The target was a BFN domain-containing protein from Planctomycetota.

Target sequence: MSVQVELSRIYIREMSDIQIIELTELEGDRRFPIVIGLPEAFAIERRLKGIDIARPQTHDLLSSILTTLGGRFERIEINDLQSGTFFAALVITHDEQEIRIDSRPSDAIALGVANNVPIFVSDHVIEEASADDSLLGTMDDEGVGDPFVENDDFETGE

Starting binder sequence: QFFIEVDIDGNGSISKREFLRLLRLVAKQAKRAAKKKGREEIIEELQFALDFIAYLMKMNEEEEEEGFSEMDEGEFEELEDELEDLAAEVFQ

A model of the two together, with the target as the first chain:
Amino acid sequence: MSVQVELSRIYIREMSDIQIIELTELEGDRRFPIVIGLPEAFAIERRLKGIDIARPQTHDLLSSILTTLGGRFERIEINDLQSGTFFAALVITHDEQEIRIDSRPSDAIALGVANNVPIFVSDHVIEEASADDSLLGTMDDEGVGDPFVENDDFETGE
Amino acid sequence: QFFIEVDIDGNGSISKREFLRLLRLVAKQAKRAAKKKGREEIIEELQFALDFIAYLMKMNEEEEEEGFSEMDEGEFEELEDELEDLAAEVFQ
């Protein structure tokens, strides 16, 4: 199962290696941040605002390549979160078939924002990513399900 | 089509309270990633940052209710810089 989200906030620090976007559930209260790079953050902002530029930048070029080859952006799916890294797919229709292209969420959003491409997040991803922001999430210490990483007899060292 | 709040170098619409919340969430994500990667020293530094963020959030709430602005901007910026360095080491 997945839920639709929208880009709600962009925080940019030009002298920093870390920029933050926030995604918010369209028909609910859950929200979560994704840390992105400065080039992707500016690409999202510029393409969202429709700012004219003299020469295409990387995300403009990628968009042009896709559309010139006959593809259409259908949706973005943020479908996994592993060790702080979010995984996404850019879903495209070409010749009436869906094609899923692995992507960072930041790149997929930069490509899709100018065309209002909908963003979907798998339930398990938004549940994990938003848990720390809720009152109940603070009671549910992420360490509760994690003791087995600490190596009990299950042979784990983890 | 959506209203999107944009803040560039502190000159936007995102409040200090909301930015501290975002920093807390990023620090928690980084701590989870550091745990999976076995980076014990970074875990400890991130926990210290999380405790400091909680302190700043409490002070910011009192400041807004009482109408005083007593939070030190320098401490705020030092927190941001430390978290950025720690997160960059973890989120690669």
């Amino acid at each position: 199962m997945s839920v639709q989200v929208e880009l709600s906030r962009i925080y940019i620090r030009e002298m920093s290696d870390i920029q933050i976007i926030e995604l918010t559930e369209l028909e609910g209260d859950r929200r979560f941040p994704i840390v992105i790079g400065l080039p992707e953050a500016f690409a999202i902002e510029r393409r969202l605002k429709g700012i004219d530029i003299a020469r295409p930048q990387t995300h403009d070029l990628l968009s042009s390549i896709l559309t010139t080859l006959g593809g259409r952006f259908e949706r973005i799916e943020i479908n996994d979160l592993q060790s702080g890294t979010f995984f996404a797919a850019l879903v495209i229709t070409h010749d009436e078939q869906e094609i899923r292209i692995d992507s960072r969420p930041s790149d997929a959003i930069a490509l899709g924002v100018a065309n209002n491409v909908p963003i979907f997040v798998s339930d398990h991803v938004i549940e994990e990513a938003s848990a720390d922001d809720s009152l109940l999430g603070t009671m549910d210490d992420e360490g509760v399900g994690d003791p087995f990483v600490e190596n009990d007899d299950f042979e784990t060292g983890e | 089509q959506f209203f999107i709040e944009v803040d560039i170098d502190g000159n936007g619409s995102i409040s200090k309270r909301e930015f501290l919340r975002l920093l807390r969430l990023v620090a928690k994500q980084a701590k989870r990633a550091a745990k999976k990667k076995g980076r014990e020293e970074i875990i400890e530094e991130l926990q210290f940052a999380l405790d400091f963020i909680a302190y700043l959030m409490k002070m910011n709430e009192e400041e807004e209710e009482e109408g005083f602005s007593e939070m030190d901007e320098g401490e705020f910026e030092e927190l941001e810089d430390e978290l950025e360095d720690l997160a960059a080491e973890v989120f690669q």

All structures, and all gains, losses and neutral effects described here, were computational estimates rather than measurements.

In silico, the replacements D7L, R21W and E84D lowered the starting design's affinity for the target. Binder D7 had paired its backbone with target I10 and I12, while binder R21 had formed salt bridges with target E22 and D133. Binder E84 had bridged to target R13 and hydrogen-bonded to target S16. The variant could not be placed reliably, but removing a charge and shortening an acid may have disrupted the ion pairs.

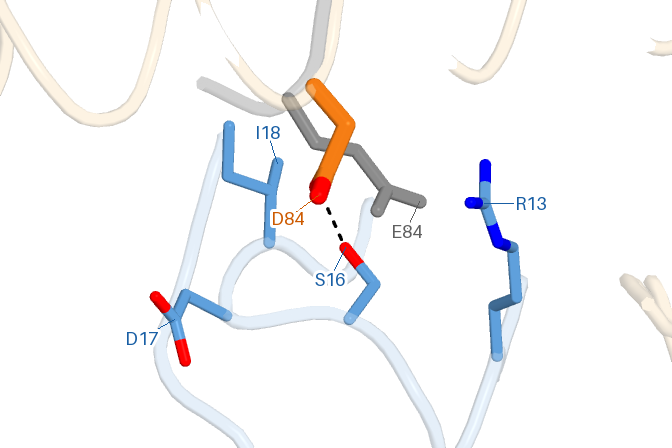
E84D near target R13, S16 and I18, with the old side chain in gray, the new one in orange and target residues in blue. Here and below, any dashes link polar atoms that lie close in one sampled model; the text counts only contacts that most of the models share.

Where F2W, E84K and F91I were made, predicted affinity was preserved. In a shifted pose, binder W2 only grazed target I12, R13 and E14, and binder I91 retained target V35 but not G84. Binder K84 had no stable partner, as might be expected of a lysine near target R13. A new salt bridge from binder E73 to that arginine may have compensated. The starting design remained the running best.

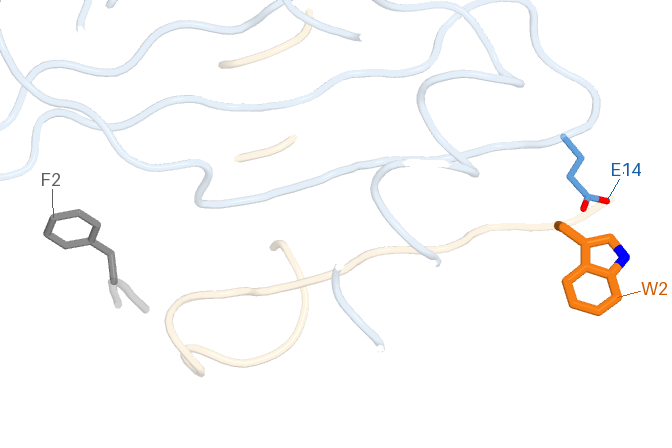
F2W near target E14, with the old binder superposed on the new pose.

Following F2I alone, the modelled complex was less stable. Binder F2, in the N-terminal loop, had merely brushed target E6, and the variant had no dependable placement. The contacts did not explain this loss.

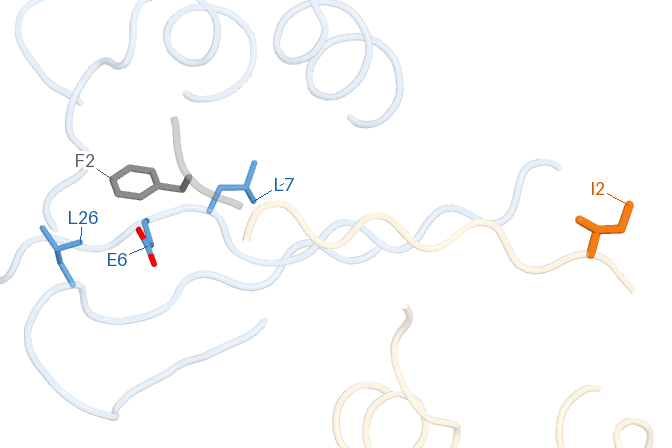
F2I overlaid on the earlier pose, with target E6, L7 and L26.

With R21Q, L25V and A88V, the binder was expected to bind far worse. In its first helix, R21 had paired with target acids and L25 had rested against target P33, D132 and D133; binder A88 had scarcely reached target I18. No reliable pose emerged. Lost charge and shorter reach along the first helix were plausible causes, though neither was isolated.

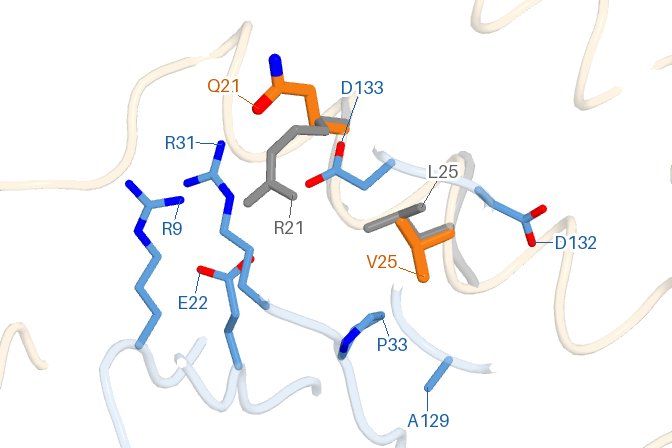
L25V and R21Q overlaid on the earlier pose, with target E22, P33, D132 and D133.

In silico, E5N, D9E and V26F reduced affinity. Binder E5 had formed a salt bridge with target R9, binder D9 had lain near the like-charged target E14, and binder V26 had nestled among target I20, P33 and V35. The new arrangement was uncertain, but asparagine could not keep the salt bridge, and phenylalanine may have crowded the valine's site.

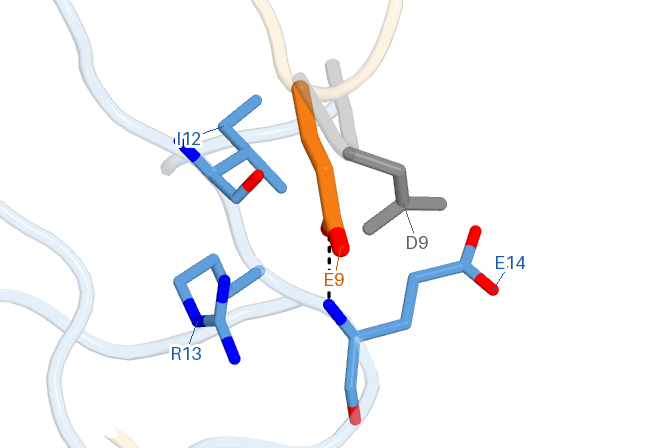
D9E beside target I12, R13 and E14.

Where E5I, V26A and A87S were introduced, computed affinity held steady, leaving the starting design in place. Binder I5 lay against target Y11 without the glutamate's backbone pairing or salt bridge. Binder A26 no longer reached target V35, and S87 lost a marginal contact with target I18. The pose shifted, and new hydrogen bonds from binder R21 and A33 to the target backbone at S130 and S83 may have offset these losses.

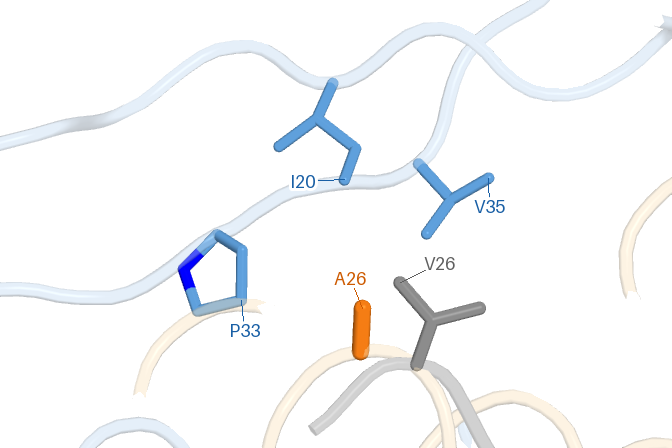
V26A with target I20, P33 and V35.

Following R32A, the predicted complex was far more stable, and this variant became the running best. In the binder's first helix, R32 had only skimmed target E128 and E142. Alanine instead sat against target S83, to which binder A33 gained a backbone hydrogen bond, suggesting that the small side chain let the helix settle against this loop. Binder D9, originally paired with target I12, now bonded to the backbone of target S8, pointing to a change in strand register as well.

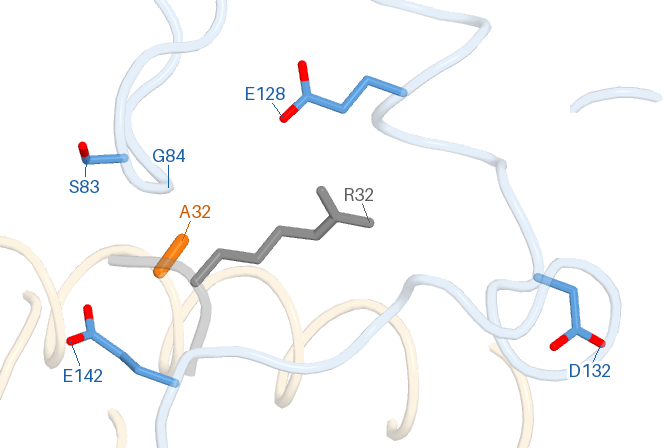
R32A with target S83, G84, E128 and E142.

With I8V added, the binder was expected to bind equally well, and the replacement was not retained. The valine in this binder loop kept the isoleucine's contacts with target L7 through I10 and L48, including the backbone bond to S8. Either branched hydrophobic residue apparently suited the site, although a salt bridge from binder K28 to target D133 disappeared.

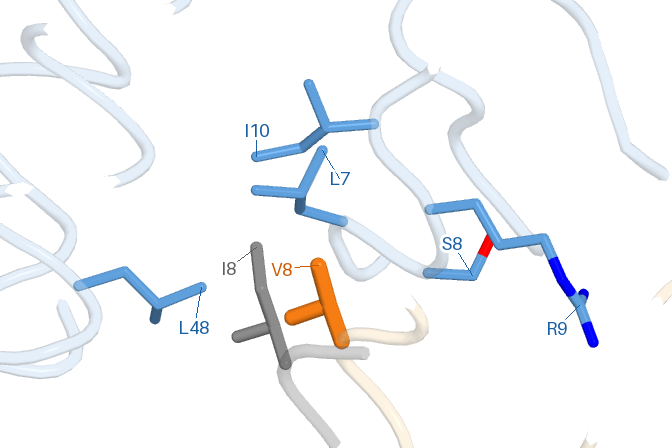
I8V with target L7, S8, R9, I10 and L48.

In silico, R21L, A32I and K35L sharply lowered affinity. Binder L21 could not reproduce the arginine's hydrogen bond to the backbone of target S130, and binder I32 met target L135 instead of S83. Binder position 35 had no lasting contact before or after. The pose moved, separating binder Q1 and F3 from target R13, so changes in the helix seemed to unsettle distant contacts too.

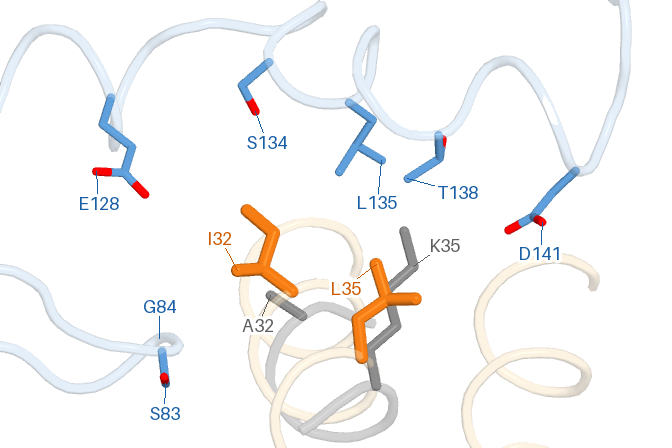
A32I and K35L with target S83, G84, S134 and L135.

Where E5V, I14P and L22V were made, predicted affinity climbed, and all three were carried forward. Binder V5 gave up a salt bridge but stayed against target R9 and Y11, while binder P14 touched both, where isoleucine had touched only the tyrosine. Binder V22 exchanged target E22 for I20 and kept Y11 and P33. Together, the replacements may have made a better nonpolar surround for the ring of target Y11.

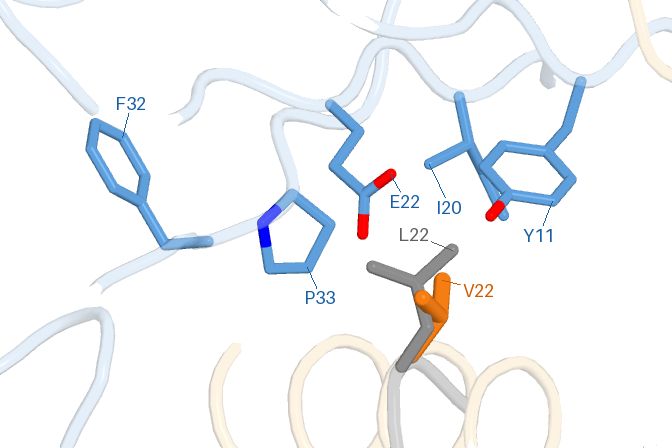
L22V with target Y11, I20, E22 and P33.

Following K58R, the modelled complex was equally stable, and the running best was unchanged. The lysine in the binder's second helix had no consistent partner, whereas arginine reached target G143 and the backbone of D146. These contacts, outside the main site, appeared to add little.

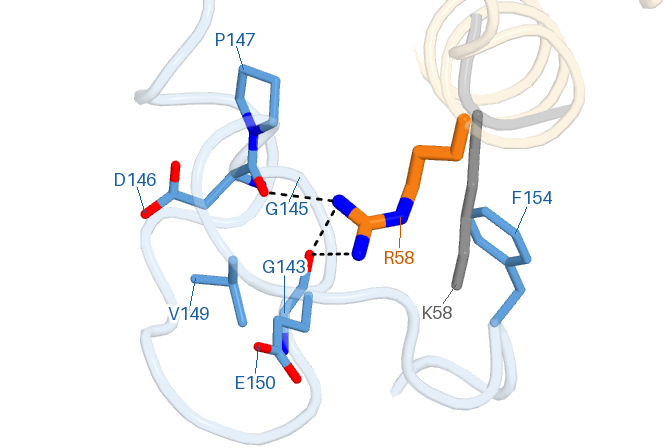
K58R near target G143 and D146, with the old binder superposed on the new pose.

With F2W, R21I and Q29E, the binder was predicted to bind much worse. In an altered pose, binder W2 leaned on target R13, and binder I21 touched target P33 but lacked the arginine's bonds to the target backbone at R31 and S130. Binder Q29 had hydrogen-bonded to the backbone of target P33, whereas glutamate lay by target I18 and V35. Losing hydrogen-bond donors and placing a charge beside nonpolar residues were both likely costs.

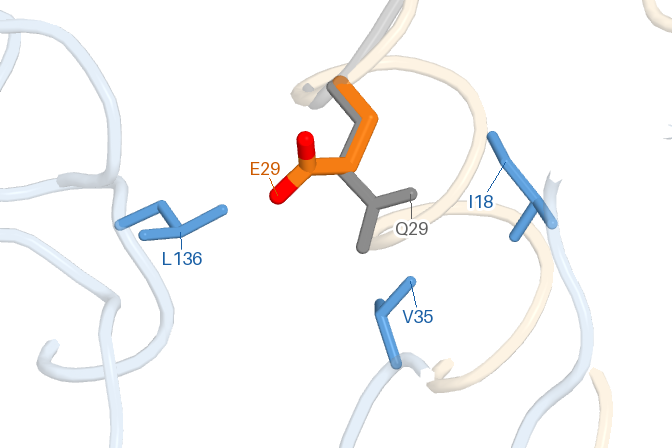
Q29E near target I18, V35 and L136, with the old binder superposed on the new pose.

In silico, I8V, E18D and K36R left affinity essentially unaltered and were not adopted. Binder V8 again preserved the isoleucine's contacts, and binder R36 stayed against target S83. The shorter binder D18 lost the salt bridges to target R9 and R31, suggesting that they were dispensable in this setting.

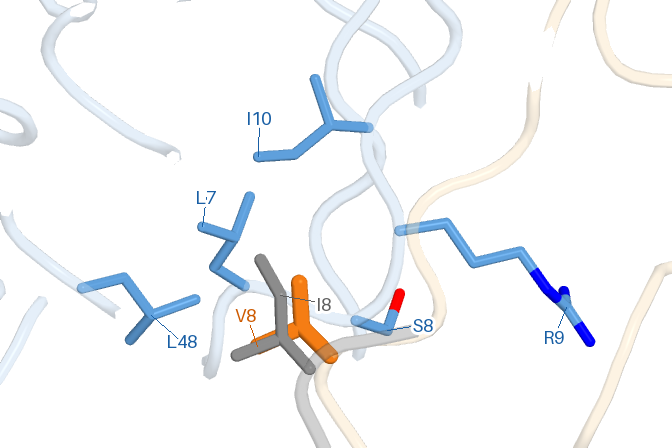
I8V among target L7 through I10 and L48.

Where V5F, P14Q and R21W were introduced, computed affinity fell. Binder F5 and Q14 both remained against target R9 and Y11, and the glutamine added hydrogen bonds to them. Binder W21 rested on target D132 without the arginine's bonds to the target backbone, and binder V22 lost target P33. The outcome matched earlier variants lacking binder R21, although the accompanying replacements may have contributed.

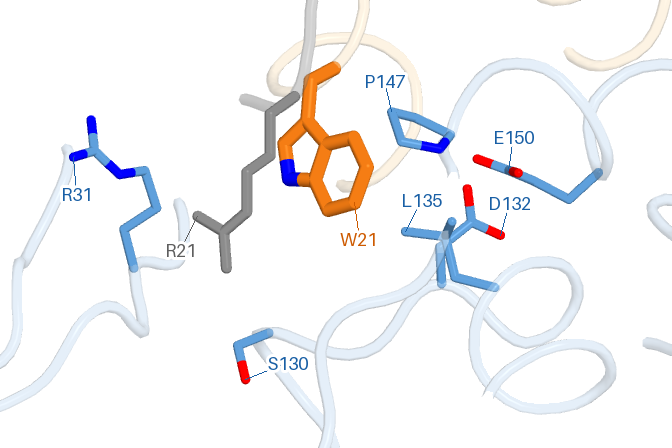
R21W with target R31, S130 and D132.

Following F3Q, A32Q and Q92F, the predicted complex was about as stable as the running best, which was kept. Binder Q3 traded the phenylalanine's packing around target Y11, R13 and I20 for a backbone bond to target I12, a bond that binder I4 lost. Binder F92 lay against target D17, I18 and G37, replacing a hydrogen bond to the D17 backbone. Binder Q32 still met target S83, so alanine was apparently not the only residue tolerated there.

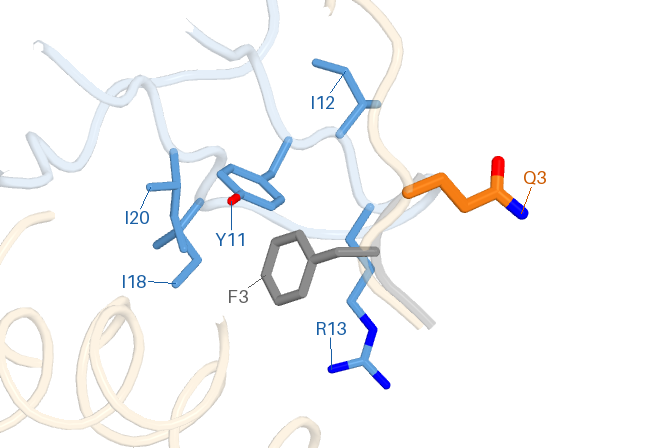
F3Q with target Y11, I12, R13 and I20.

With E18H, A32W and Q47M, the binder was expected to bind far more weakly. Binder H18 made hydrogen bonds to target E22 and R31 in place of the glutamate's salt bridges. Binder W32 still touched target S83, and binder position 47 remained unengaged. Because the salt bridges had seemed dispensable earlier, the bulk of tryptophan was a plausible cause, but the contacts did not settle this.

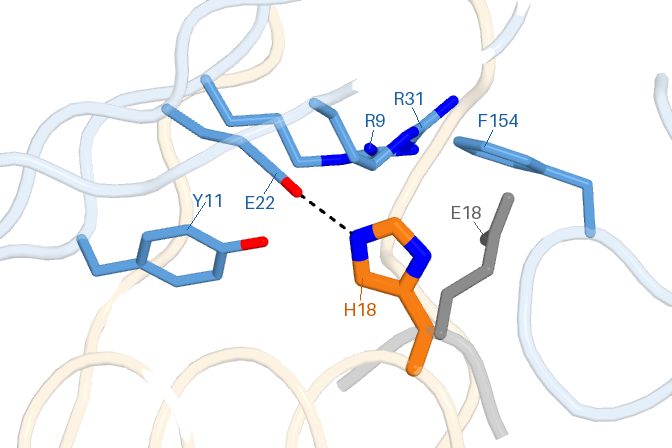
E18H near target R9, E22 and R31, with the old binder superposed on the new pose.

In silico, I4H, D9T and E84F raised affinity, giving a new running best. Binder H4 kept its backbone bond to target I12 and added packing there. Binder T9 lost a backbone bond to target S8 but removed a negative charge beside target E6. In the binder's third helix, F84 exchanged polar bonds to target R13 and S16 for packing against R13, I18 and I20. Less repulsion and better coverage of a hydrophobic patch may both have helped.

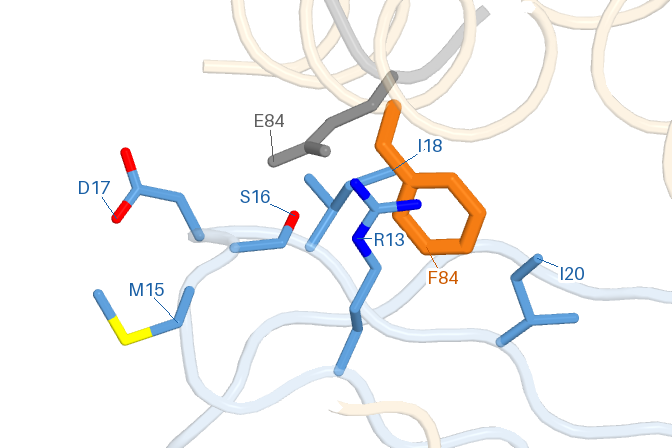
E84F with target R13, S16, I18 and I20.

Where G10E, M57Q and F91Y were made, predicted affinity was maintained, and none was carried forward. Binder position 10 still had no stable partner, and binder Q57 only grazed target S134. Binder Y91 kept the ring's contacts with target V35 and G84 and added a hydrogen bond to the G84 backbone, which may merely have repaid the cost of taking its hydroxyl out of water.

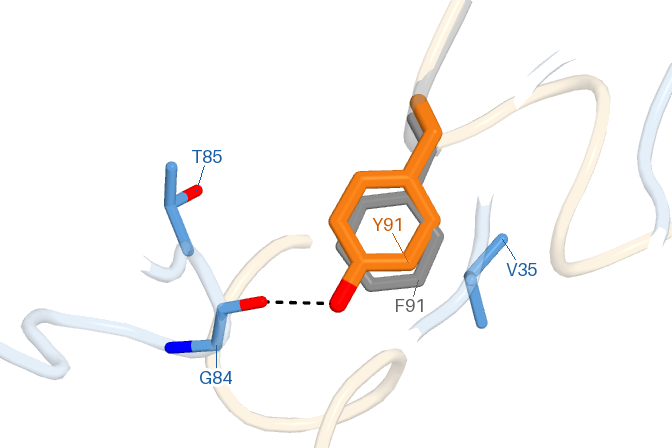
F91Y with target V35, G84 and T85.

The best design overall carried I4H, E5V, D9T, I14P, L22V, R32A and E84F. It was predicted to bind far better than the starting design, with a confidently modelled interface.

Final binder sequence: QFFHVVDITGNGSPSKREFLRVLRLVAKQAKAAAKKKGREEIIEELQFALDFIAYLMKMNEEEEEEGFSEMDEGEFEELEDELFDLAAEVFQ

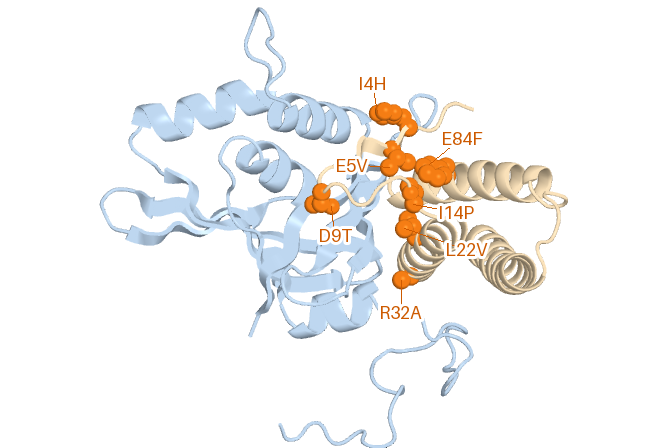
The whole final complex, with the target in pale blue, the binder in pale orange and side chains that differ from the start as orange spheres.

The predictions favored a binder that paired its backbone at positions 4, 6 and 8 with target I12, I10 and S8, with isoleucine or valine at 8. They favored compact nonpolar residues at binder 5, 14 and 22 around target Y11, an uncharged residue at binder 9 near target E6, and phenylalanine at binder 84 over target I18 and I20, although these gains arose in groups. Valine at binder 26 and an aromatic ring at 91 covered target V35. In the binder's first helix, the preferred designs kept the donors R21 and Q29 for the target backbone, and alanine at 32, facing target S83, gave the only gain traced to a single replacement.

The predictions argued against replacing binder R21, since every variant lacking it fared worse, though always alongside other replacements. Isoleucine or tryptophan at binder 32, phenylalanine at 26 and glutamate at 29 were suspect on similar grounds, and isoleucine at 2 was unfavorable on its own. Extra hydrogen bonds at the margins of the site brought no evident computed benefit.